Fitting an antibody to the helices of a DUF2383 protein

A helical surface that mixes greasy and charged side chains poses an awkward chemical problem. A binder has to cover the hydrocarbon without stripping water from charges it cannot pair. The target here was such a surface, on a DUF2383 domain-containing protein from Desulfobacter, and the binder was an antibody Fv. Every structure and every change in binding below was predicted by computation, and none was measured.

Target: MDKKRTLKTLDQLIQLETKAVRTYDQALETVTDSVIRAQLEDLKARHADHAEQLSSEVLKMANEMIAKHWDAITSAALREPLPDCGPKIRIVANG

Starting antibody: VH: QVQLQESGPGLVAPSQSLSITCTVSGFDDDDDNENWVRQPPGKGLEWLGMIFDDGDTSYNSALKSRLSISKDNSKSQVFLKMNSLHTDDTARYYCARNYFKSLGYWGQGTTLTVSS VL: DIVLTQSPASLSASVGETVTITCRASGNILIFLAWYQQKQGKSPQLLVYYAKILYDGVPSRFSGSGSGTQYSLKINSLQPEDFGSYYCQHELFSIVTFGGGTKLEIK

Computed backbone of the complex, before any changes:
């Protein structure tokens, strides 16, 4: 699987979650009913949590991309085949 | 690859409106956001706003009351409109396209001078 | 809104030296920081995104680091083409912020 395409997909999902947070903030500017406001704050918080979880996955993938670049440079300098690709990146299907 | 080209009026009087067009050409694998950024002479970069593929927008809060960003996907064009111009709005105006929460593609920019 | 504070505002260095530019965020920006180079009279060019990933075609003498609120751009073995202005940038919740810039000049 192309890691850059996976990063793009994660980035797009983060964009959707952060846009949702912004939409709830906009709604909270006009809604005055305390029960409805509490529900909107809860929904906003859940989307913010999803964005943080997805960002952690992006960070894991970014760090692995840097490590593989270093390993490739080191292996080319030694003129040997690359070792095992290192830990697989796990994509979490649910949050 | 992706190319962006800004075009605008060059010189405008104070209190009038600015209208700048960004024409996007070339191939891009993704529907990403376009941004407007300006740079006054000798100063730093200031983000103005962005427009999403669905036409939704986000603006710099300090300038929001004067800004409008729109797009025409059939012409691959993005528009910046700014009302009530001041001499402080003198700057080079760039359009730029997102790349992983950064701005990976920039036009060459177009200069706006606000002077009486 | 998040404020990015770059330091130093200006820096003089010689070809072959190593320099570090810093960017401090007023709050946690979750590694969503980019670095740009701008040469006199030219558009900004992306160097680093996600704090540490080099943009395509950027020489390996550039490296980004940091997390949370503290970020750095390091330039090893400065070349004549590296002199210019450098900006950090952050995006969160569809709001973009730039640092104030760092001017890197030849000594």
């Amino acid at each position: 699987m192309d890691k850059k395409r996976t990063l793009k997909t994660l980035d797009q999902l983060i964009q959707l979650e952060t846009k949702a947070v912004r939409t709830y903030d906009q709604a909270l500017e006009t809604v005055t009913d305390s029960v409805i406001r509490a529900q909107l704050e809860d929904l906003k918080a859940r989307h913010a949590d999803h964005a943080e979880q997805l960002s952690s996955e992006v960070l894991k993938m970014a760090n692995e991309m840097i490590a593989k670049h270093w390993d490739a440079i080191t292996s080319a300098a030694l003129r040997e085949p690359l070792p095992d690709c290192g830990p697989k990146i796990r994509i979490v299907a649910n949050g | 690859q992706v190319q962006l080209q800004e075009s605008g009026p060059g010189l405008v009087a104070p209190s009038q409106s600015l209208s700048i067009t960004c024409t996007v050409s070339g191939f891009d694998d993704d529907d990403d956001n376009e941004n407007w950024v300006r740079q006054p002479p000798g100063k730093g970069l200031e983000w103005l706003g962005m427009i999403f593929d669905d036409g939704d927008t986000s603006y710099n809060s300090a300038l929001k009351s004067r800004l409008s960003i729109s797009k025409d996907n059939s012409k691959s064009q993005v528009f910046l409109k700014m009302n009530s111009l001041h001499t402080d709005d003198t700057a080079r105006y760039y359009c730029a396209r997102n790349y992983f929460k950064s701005l990976g593609y920039w036009g060459q920019g177009t200069t706006l001078t606000v002077s009486s | 809104d998040i404020v990015l504070t770059q330091s130093p505002a200006s820096l003089s260095a010689s070809v072959g030296e190593t320099v570090t530019i810093t960017c401090r965020a007023s709050g946690n920006i979750l590694i969503f920081l980019a670095w740009y180079q701008q040469k006199q009279g030219k558009s900004p060019q992306l160097l680093v995104y996600y704090a540490k990933i080099l943009y395509d075609g950027v020489p390996s003498r550039f490296s980004g680091s940091g997390s949370g609120t503290q970020y750095s751009l390091k330039i090893n073995s400065l070349q004549p083409e590296d002199f210019g202005s450098y900006y950090c940038q952050h995006e969160l919740f569809s709001i973009v912020t730039f640092g104030g810039g760092t001017k890197l000049e030849i000594k």

Numbering runs sequentially along each chain, without a standard antibody scheme. Antibody residues are marked heavy or light, and all others belong to the target. A script chose the edits, and each mutant was compared with the template, the best design up to that point.

The first mutant was light Asp56Gly, in CDR-L2. The starting antibody had no reliable modelled position on the target, so the aspartate had no known partners. Predicted binding was essentially unchanged. The glycine made no consistent contact, and the starting design remained the template.

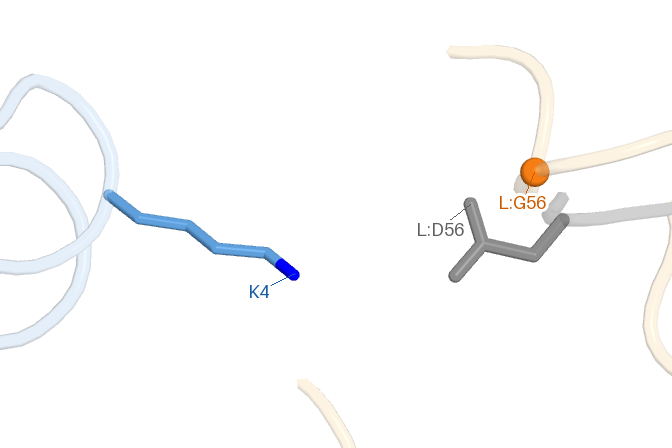
Light Asp56Gly with target Lys4, showing the old side chain in gray, the new in orange and target residues in blue. Here and below, any dashes link polar atoms that lie close in one sampled model; the description keeps to bonds found in a majority of the models.

Light Lys52Arg altered another CDR-L2 residue whose partners were unknown. It brought a predicted gain and became the template. The arginine hydrogen-bonded to Asn63 and lay against Ile66. Its longer reach and broad guanidinium group may have helped the antibody settle into a defined position.

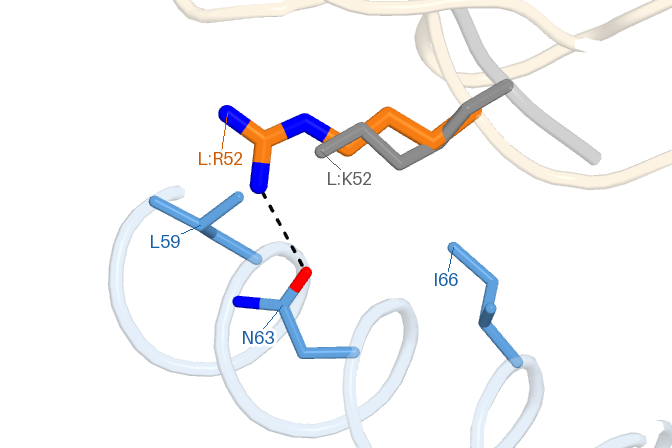
Light Lys52Arg with target Leu59, Asn63 and Ile66.

Heavy Phe100Ser replaced a CDR-H3 ring that rested against Lys4, Leu7, Lys8 and Asp11. The result was a large predicted loss, and the complex could no longer be modelled reliably. Serine was probably too small and polar to cover Leu7 and the hydrocarbon stems of the lysines.

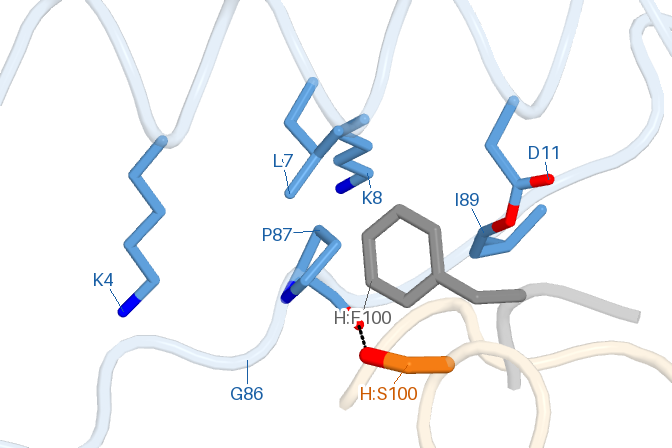
Heavy Phe100Ser with target residues including Lys4, Leu7, Lys8 and Asp11.

Light Arg52Asp reversed the charge of the side chain touching Asn63 and Ile66. A predicted loss followed, again without a dependable binding geometry. A short carboxylate would cover Ile66 poorly and be costly to shield from water there.

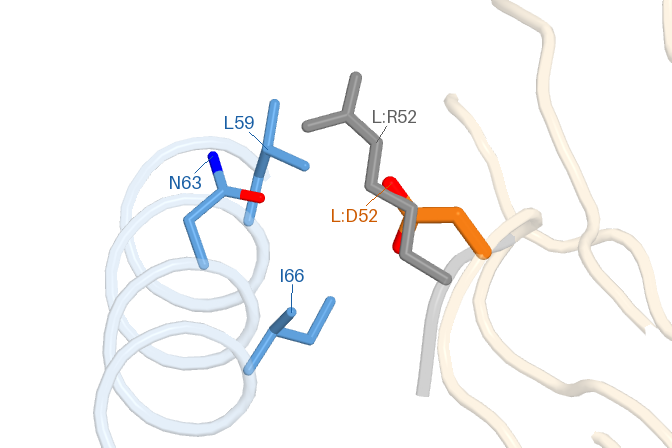
Light Arg52Asp with target Leu59, Asn63 and Ile66.

Light Arg52Thr put a small neutral residue at the same spot beside Asn63 and Ile66. This made no real difference to predicted binding, so the arginine stayed. Threonine kept the Ile66 contact without the hydrogen bond, and the antibody shifted to bring light Leu30 against Glu52. Neither the positive charge nor the Asn63 bond seemed essential.

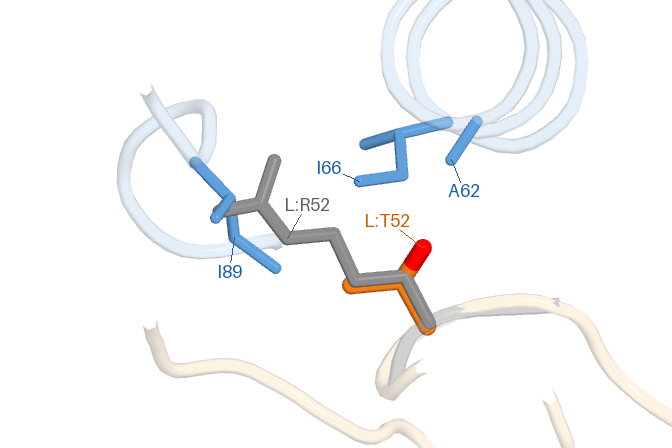
Light Arg52Thr with target Ala62, Ile66 and Ile89, the old binder overlaid on the new pose.

The next mutant was heavy Ser58Trp/light Ile95Arg. The serine, in CDR-H2, only grazed Arg22, and the isoleucine, in CDR-L3, had no lasting contact. Predicted binding held level, and neither edit was kept. The tryptophan leaned on Arg22, while the new arginine found no partner. As the antibody moved, heavy Phe52 reached Lys19 but heavy Asp56 lost its salt bridge to it, so the changes may have cancelled.

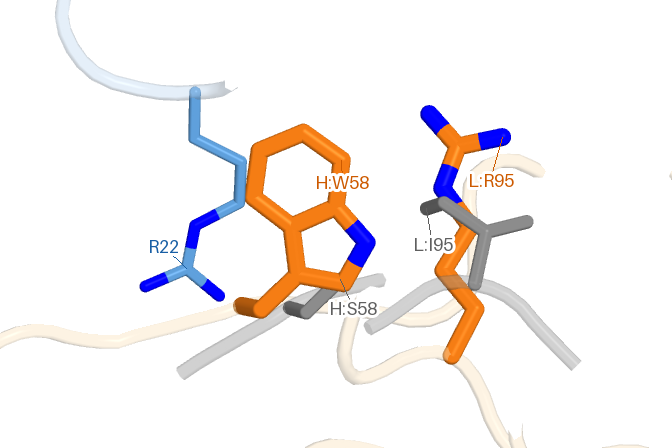
Heavy Ser58Trp/light Ile95Arg with target Arg22.

Heavy Phe100His tried a different ring against Lys4, Leu7, Lys8 and Asp11. It produced a predicted loss and left the antibody's placement uncertain. Histidine is flat like phenylalanine but much more polar, which suggested that this position needed hydrophobicity more than a ring.

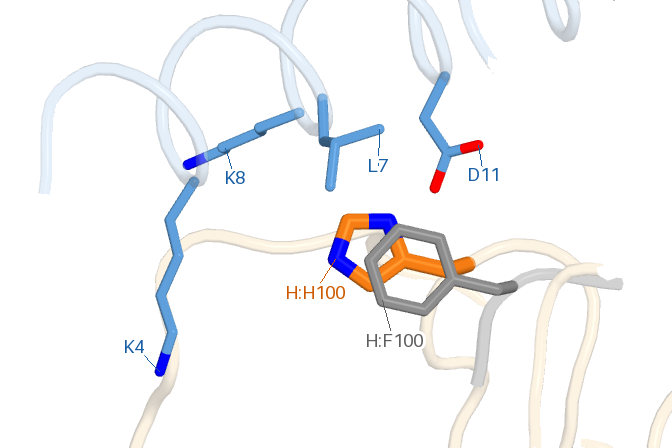
Heavy Phe100His with target Lys4, Leu7, Lys8 and Asp11.

Heavy Phe52Leu/Ser58Trp changed a CDR-H2 phenylalanine lying on Gln15 along with the serine at the edge of Arg22. The pair gave a predicted gain and entered the template. The leucine made only slight contact with Gln15, but the tryptophan now spread across Thr18, Lys19 and Arg22. The antibody shifted, bringing light Ile31 to Pro83, light Phe32 to Val58 and light Tyr50 to Ala62, while giving up some packing at Asp11 and Ile14. The smaller leucine may have let the indole settle, though neither edit was tested alone.

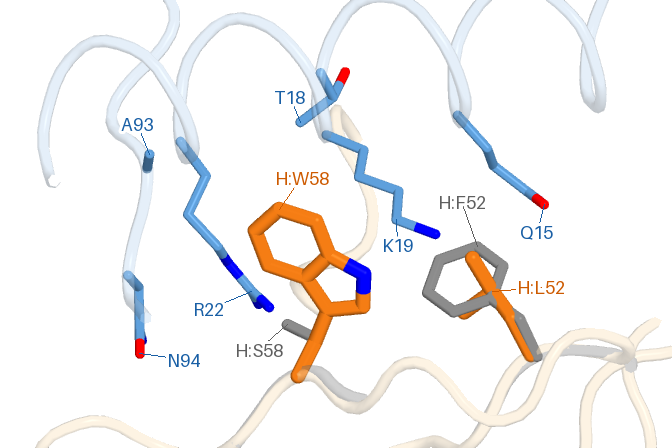
Heavy Phe52Leu/Ser58Trp with target residues including Gln15, Thr18, Lys19 and Arg22, the old binder overlaid on the new pose.

In light Ile53Phe/Phe93Tyr/Ser94Arg, the CDR-L2 isoleucine had been touching Met65 and Ile66. In CDR-L3, the phenylalanine sat against Ile14, Ala51, Ile89 and Ile91, and the serine brushed Gln15. The combination caused a large predicted loss, with no trustworthy model of the complex. Each replacement was bigger, so crowding was plausible, but no single edit could be blamed.

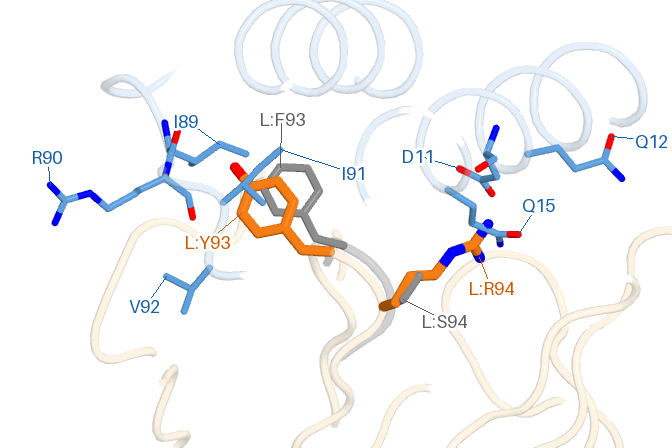
Light Phe93Tyr/Ser94Arg overlaid on the earlier pose, with target residues including Gln15, Ile89 and Ile91.

Heavy Asp31Asn/heavy Phe100Leu/light Phe93Tyr spanned both chains. The CDR-H1 aspartate had hydrogen-bonded to Gln12, heavy Phe100 had covered Lys4 and Leu7, and light Phe93 had met Ile14, Ala51, Ile89 and Ile91. This was a large predicted gain, and all three edits were carried forward.

The asparagine skimmed Lys8, the leucine kept hold of Leu7, and the tyrosine lay against Ile14, Thr18 and Ala51. In the shifted complex, light Ile53 reached His69 and light Leu54 formed a backbone hydrogen bond to it, while the contacts of light Ile31 with Pro83 and light Leu92 with Ile89 disappeared. Better seating along the helices may explain the gain, but the credit could not be divided. Leucine did fit the idea that heavy position 100 needed a hydrophobic side chain, aromatic or otherwise.

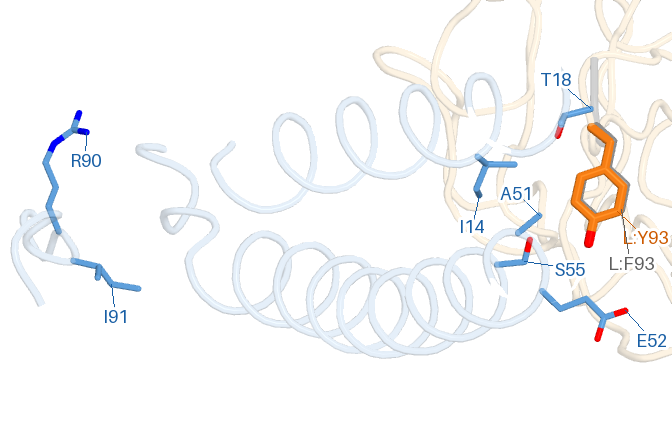
Light Phe93Tyr with target residues including Ile14, Thr18 and Ala51.

Light Tyr50Asp removed a CDR-L2 ring that bridged Leu7, Val58 and Ala62. The predicted loss was large, and no reliable placement remained. Aspartate would leave that hydrophobic patch uncovered and bring a charge to side chains unable to pair with it.

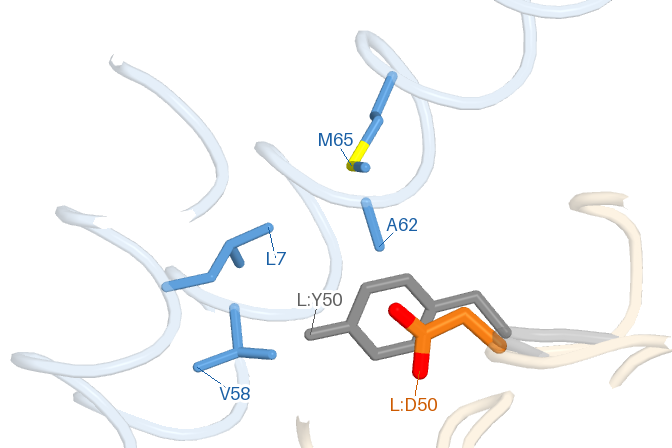
Light Tyr50Asp overlaid on the earlier pose, with target Leu7, Val58, Ala62 and Met65.

Light Leu30Val shortened a CDR-L1 residue in glancing contact with Ser55 and Leu59. It led to a predicted loss. Valine grazed the same residues, so the local contacts offered no explanation, but the antibody moved. The heavy chain gained contacts with Lys8, Gln15 and Lys19, while light Phe32, Tyr50 and Ile53 let go of Leu59, Ala62 and His69 respectively. Branching next to the backbone may have altered how the loop sat.

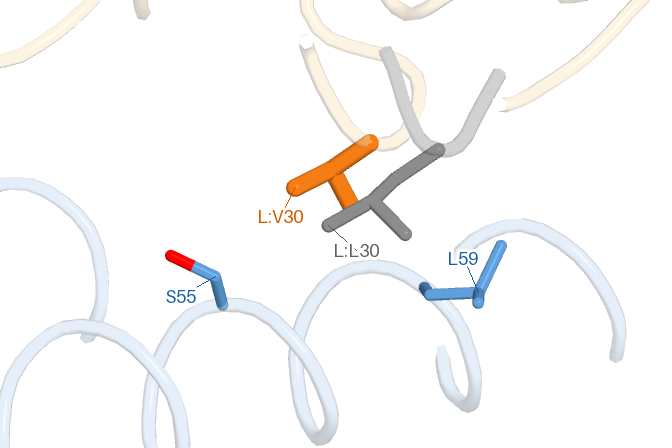
Light Leu30Val with target Ser55 and Leu59.

Light Phe32Ala/Leu54Tyr/Leu92Gly edited each light-chain loop. The phenylalanine had covered Val58 and Leu59, light Leu54 had rested on Trp70 with its backbone bond to His69, and light Leu92 had just reached Ser55. Together they gave a large predicted loss and no well-defined complex. Uncovering Val58 and Leu59 was one likely cost, although a bulky tyrosine or a flexible glycine could also have contributed.

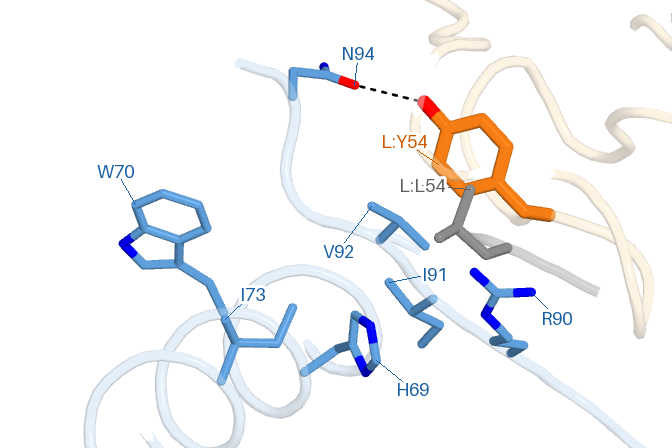
Light Leu54Tyr with target residues including His69, Trp70 and Ile73.

Heavy Asp29Ile/light Arg52Lys combined a CDR-H1 position lacking any stable contact with the arginine, which by now lay on Ile66 and had a backbone hydrogen bond with Trp70. Predicted binding stayed about the same, and the template was retained. The isoleucine found no partner, and the lysine kept only the Ile66 contact. Arginine's earlier advantage over lysine apparently depended on the surrounding design.

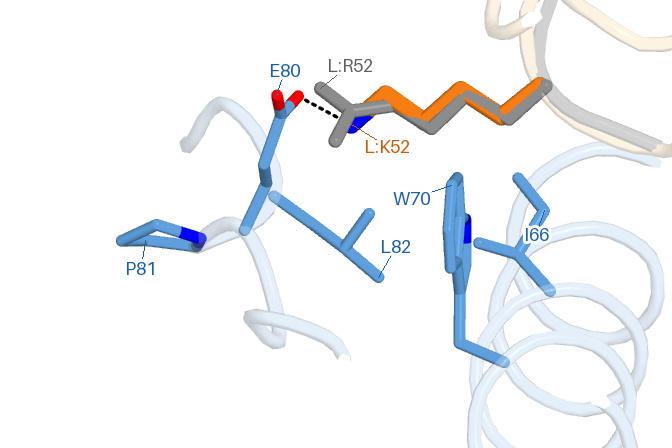
Light Arg52Lys with target residues including Ile66 and Trp70, the old binder overlaid on the new pose.

Heavy Trp58Tyr swapped the aromatic group spanning Thr18, Lys19 and Arg22. A large predicted loss resulted. Tyrosine still touched Thr18 and Arg22 and even hydrogen-bonded to the latter, but it missed Lys19. The antibody shifted, and the light chain lost contacts with Leu59 and His69. The broader indole probably helped hold the whole Fv in place, which an extra hydrogen bond could not do.

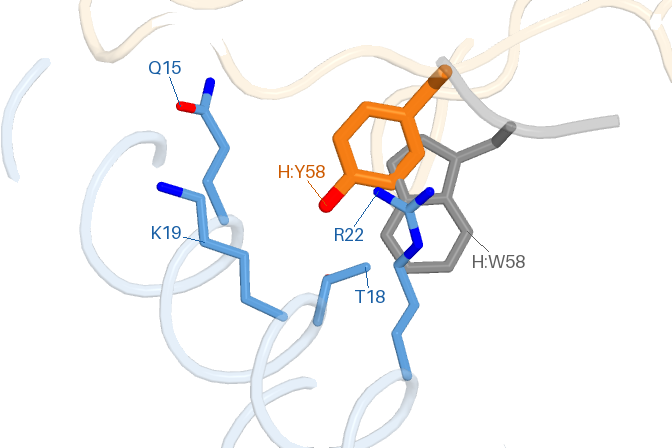
Heavy Trp58Tyr with target Gln15, Thr18, Lys19 and Arg22.

Heavy Asp56Ala removed a CDR-H2 carboxylate that lay against Lys19 and formed a salt bridge with Arg22. The prediction showed no appreciable change, and the aspartate was kept. Alanine only brushed those residues, while a shift brought light Leu30 onto Leu59. That contact may have compensated, or the salt bridge may have been worth little, as is common where water competes for the charges.

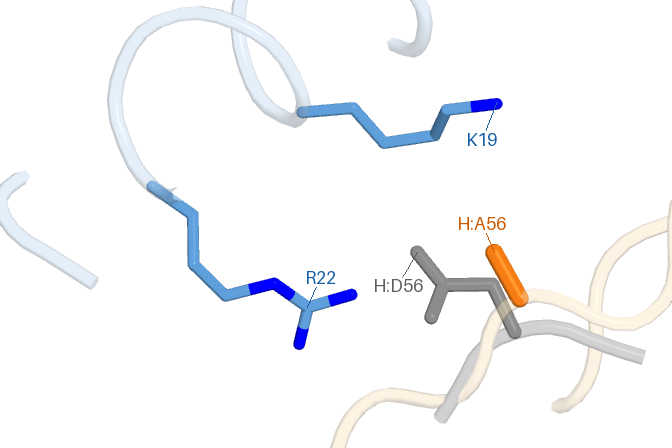
Heavy Asp56Ala with target Lys19 and Arg22.

Heavy Asp29Gln/Lys101Asn changed the aspartate with no regular partner and a CDR-H3 lysine that lay against Asp11 in a salt bridge. The outcome was a predicted loss. The glutamine stayed clear of the target, and the asparagine hydrogen-bonded to Asp11. The complex rearranged, giving light Tyr93 a hydrogen bond to Ser55 but breaking light-chain contacts with Leu59 and His69 and placing light Glu91 near Asp11. Losing the positive charge beside these acids was the likelier cause, though that edit was not isolated.

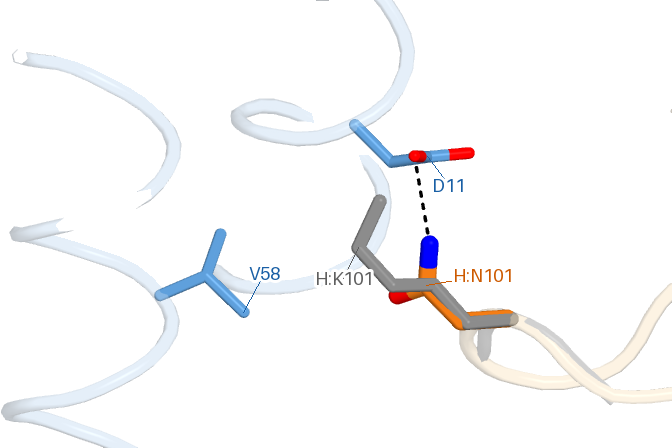
Heavy Lys101Asn with target Asp11 and Val58, the old binder overlaid on the new pose.

Light Leu30Val/Phe32Leu trimmed both the leucine skimming Ser55 and Leu59 and the ring covering Val58 and Leu59. It showed a large predicted loss. The valine now met Leu59, but the new leucine hardly reached Val58. The heavy chain gained contacts with Lys8 and Gln15 as the light chain lost His69. Since the valine alone had cost less, losing the ring probably added to the damage.

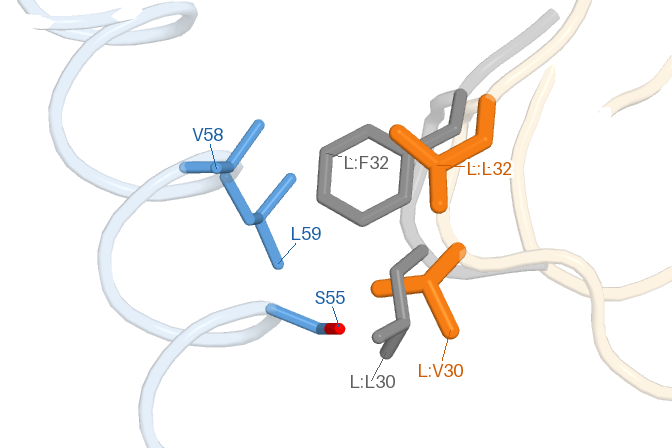
Light Leu30Val/Phe32Leu with target Ser55, Val58 and Leu59.

The best design overall carried heavy Asp31Asn/Phe52Leu/Ser58Trp/Phe100Leu and light Lys52Arg/Phe93Tyr. It showed a large predicted gain over the start, and its interface was modelled with confidence.

Final antibody: VH: QVQLQESGPGLVAPSQSLSITCTVSGFDDDNDNENWVRQPPGKGLEWLGMILDDGDTWYNSALKSRLSISKDNSKSQVFLKMNSLHTDDTARYYCARNYLKSLGYWGQGTTLTVSS VL: DIVLTQSPASLSASVGETVTITCRASGNILIFLAWYQQKQGKSPQLLVYYARILYDGVPSRFSGSGSGTQYSLKINSLQPEDFGSYYCQHELYSIVTFGGGTKLEIK

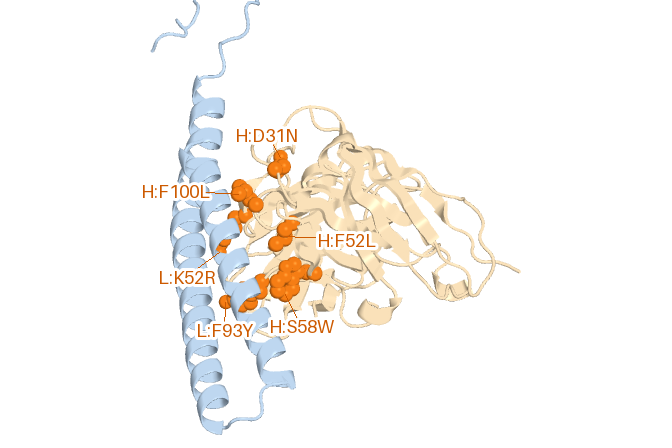
The final complex, with the target in pale blue, the antibody in pale orange and side chains that differ from the start as orange spheres.

The predictions favored broad hydrophobic coverage of this target's helices. That meant aromatic rings at light Phe32 and Tyr50 over Leu7, Val58, Leu59 and Ala62, a nonpolar residue such as heavy Leu100 on Leu7, and the wide indole of heavy Trp58 across Thr18, Lys19 and Arg22. In the best model, light Tyr93 covered Ile14, Thr18 and Ala51, while light Ile53 and Leu54 held the stretch from Met65 to Trp70. Their contacts with His69 vanished in several predicted losses, even when new contacts formed elsewhere.

Charge mattered selectively. The predictions appeared to favor heavy Lys101 opposite Asp11, whereas the salt bridge from heavy Asp56 was dispensable, and light position 52 could cover Ile66 with arginine, threonine or, in the later template, lysine. They argued against aspartate at light 50 or 52, polar residues at heavy 100, and shrinking heavy Trp58, light Phe32 or even the lightly engaged light Leu30.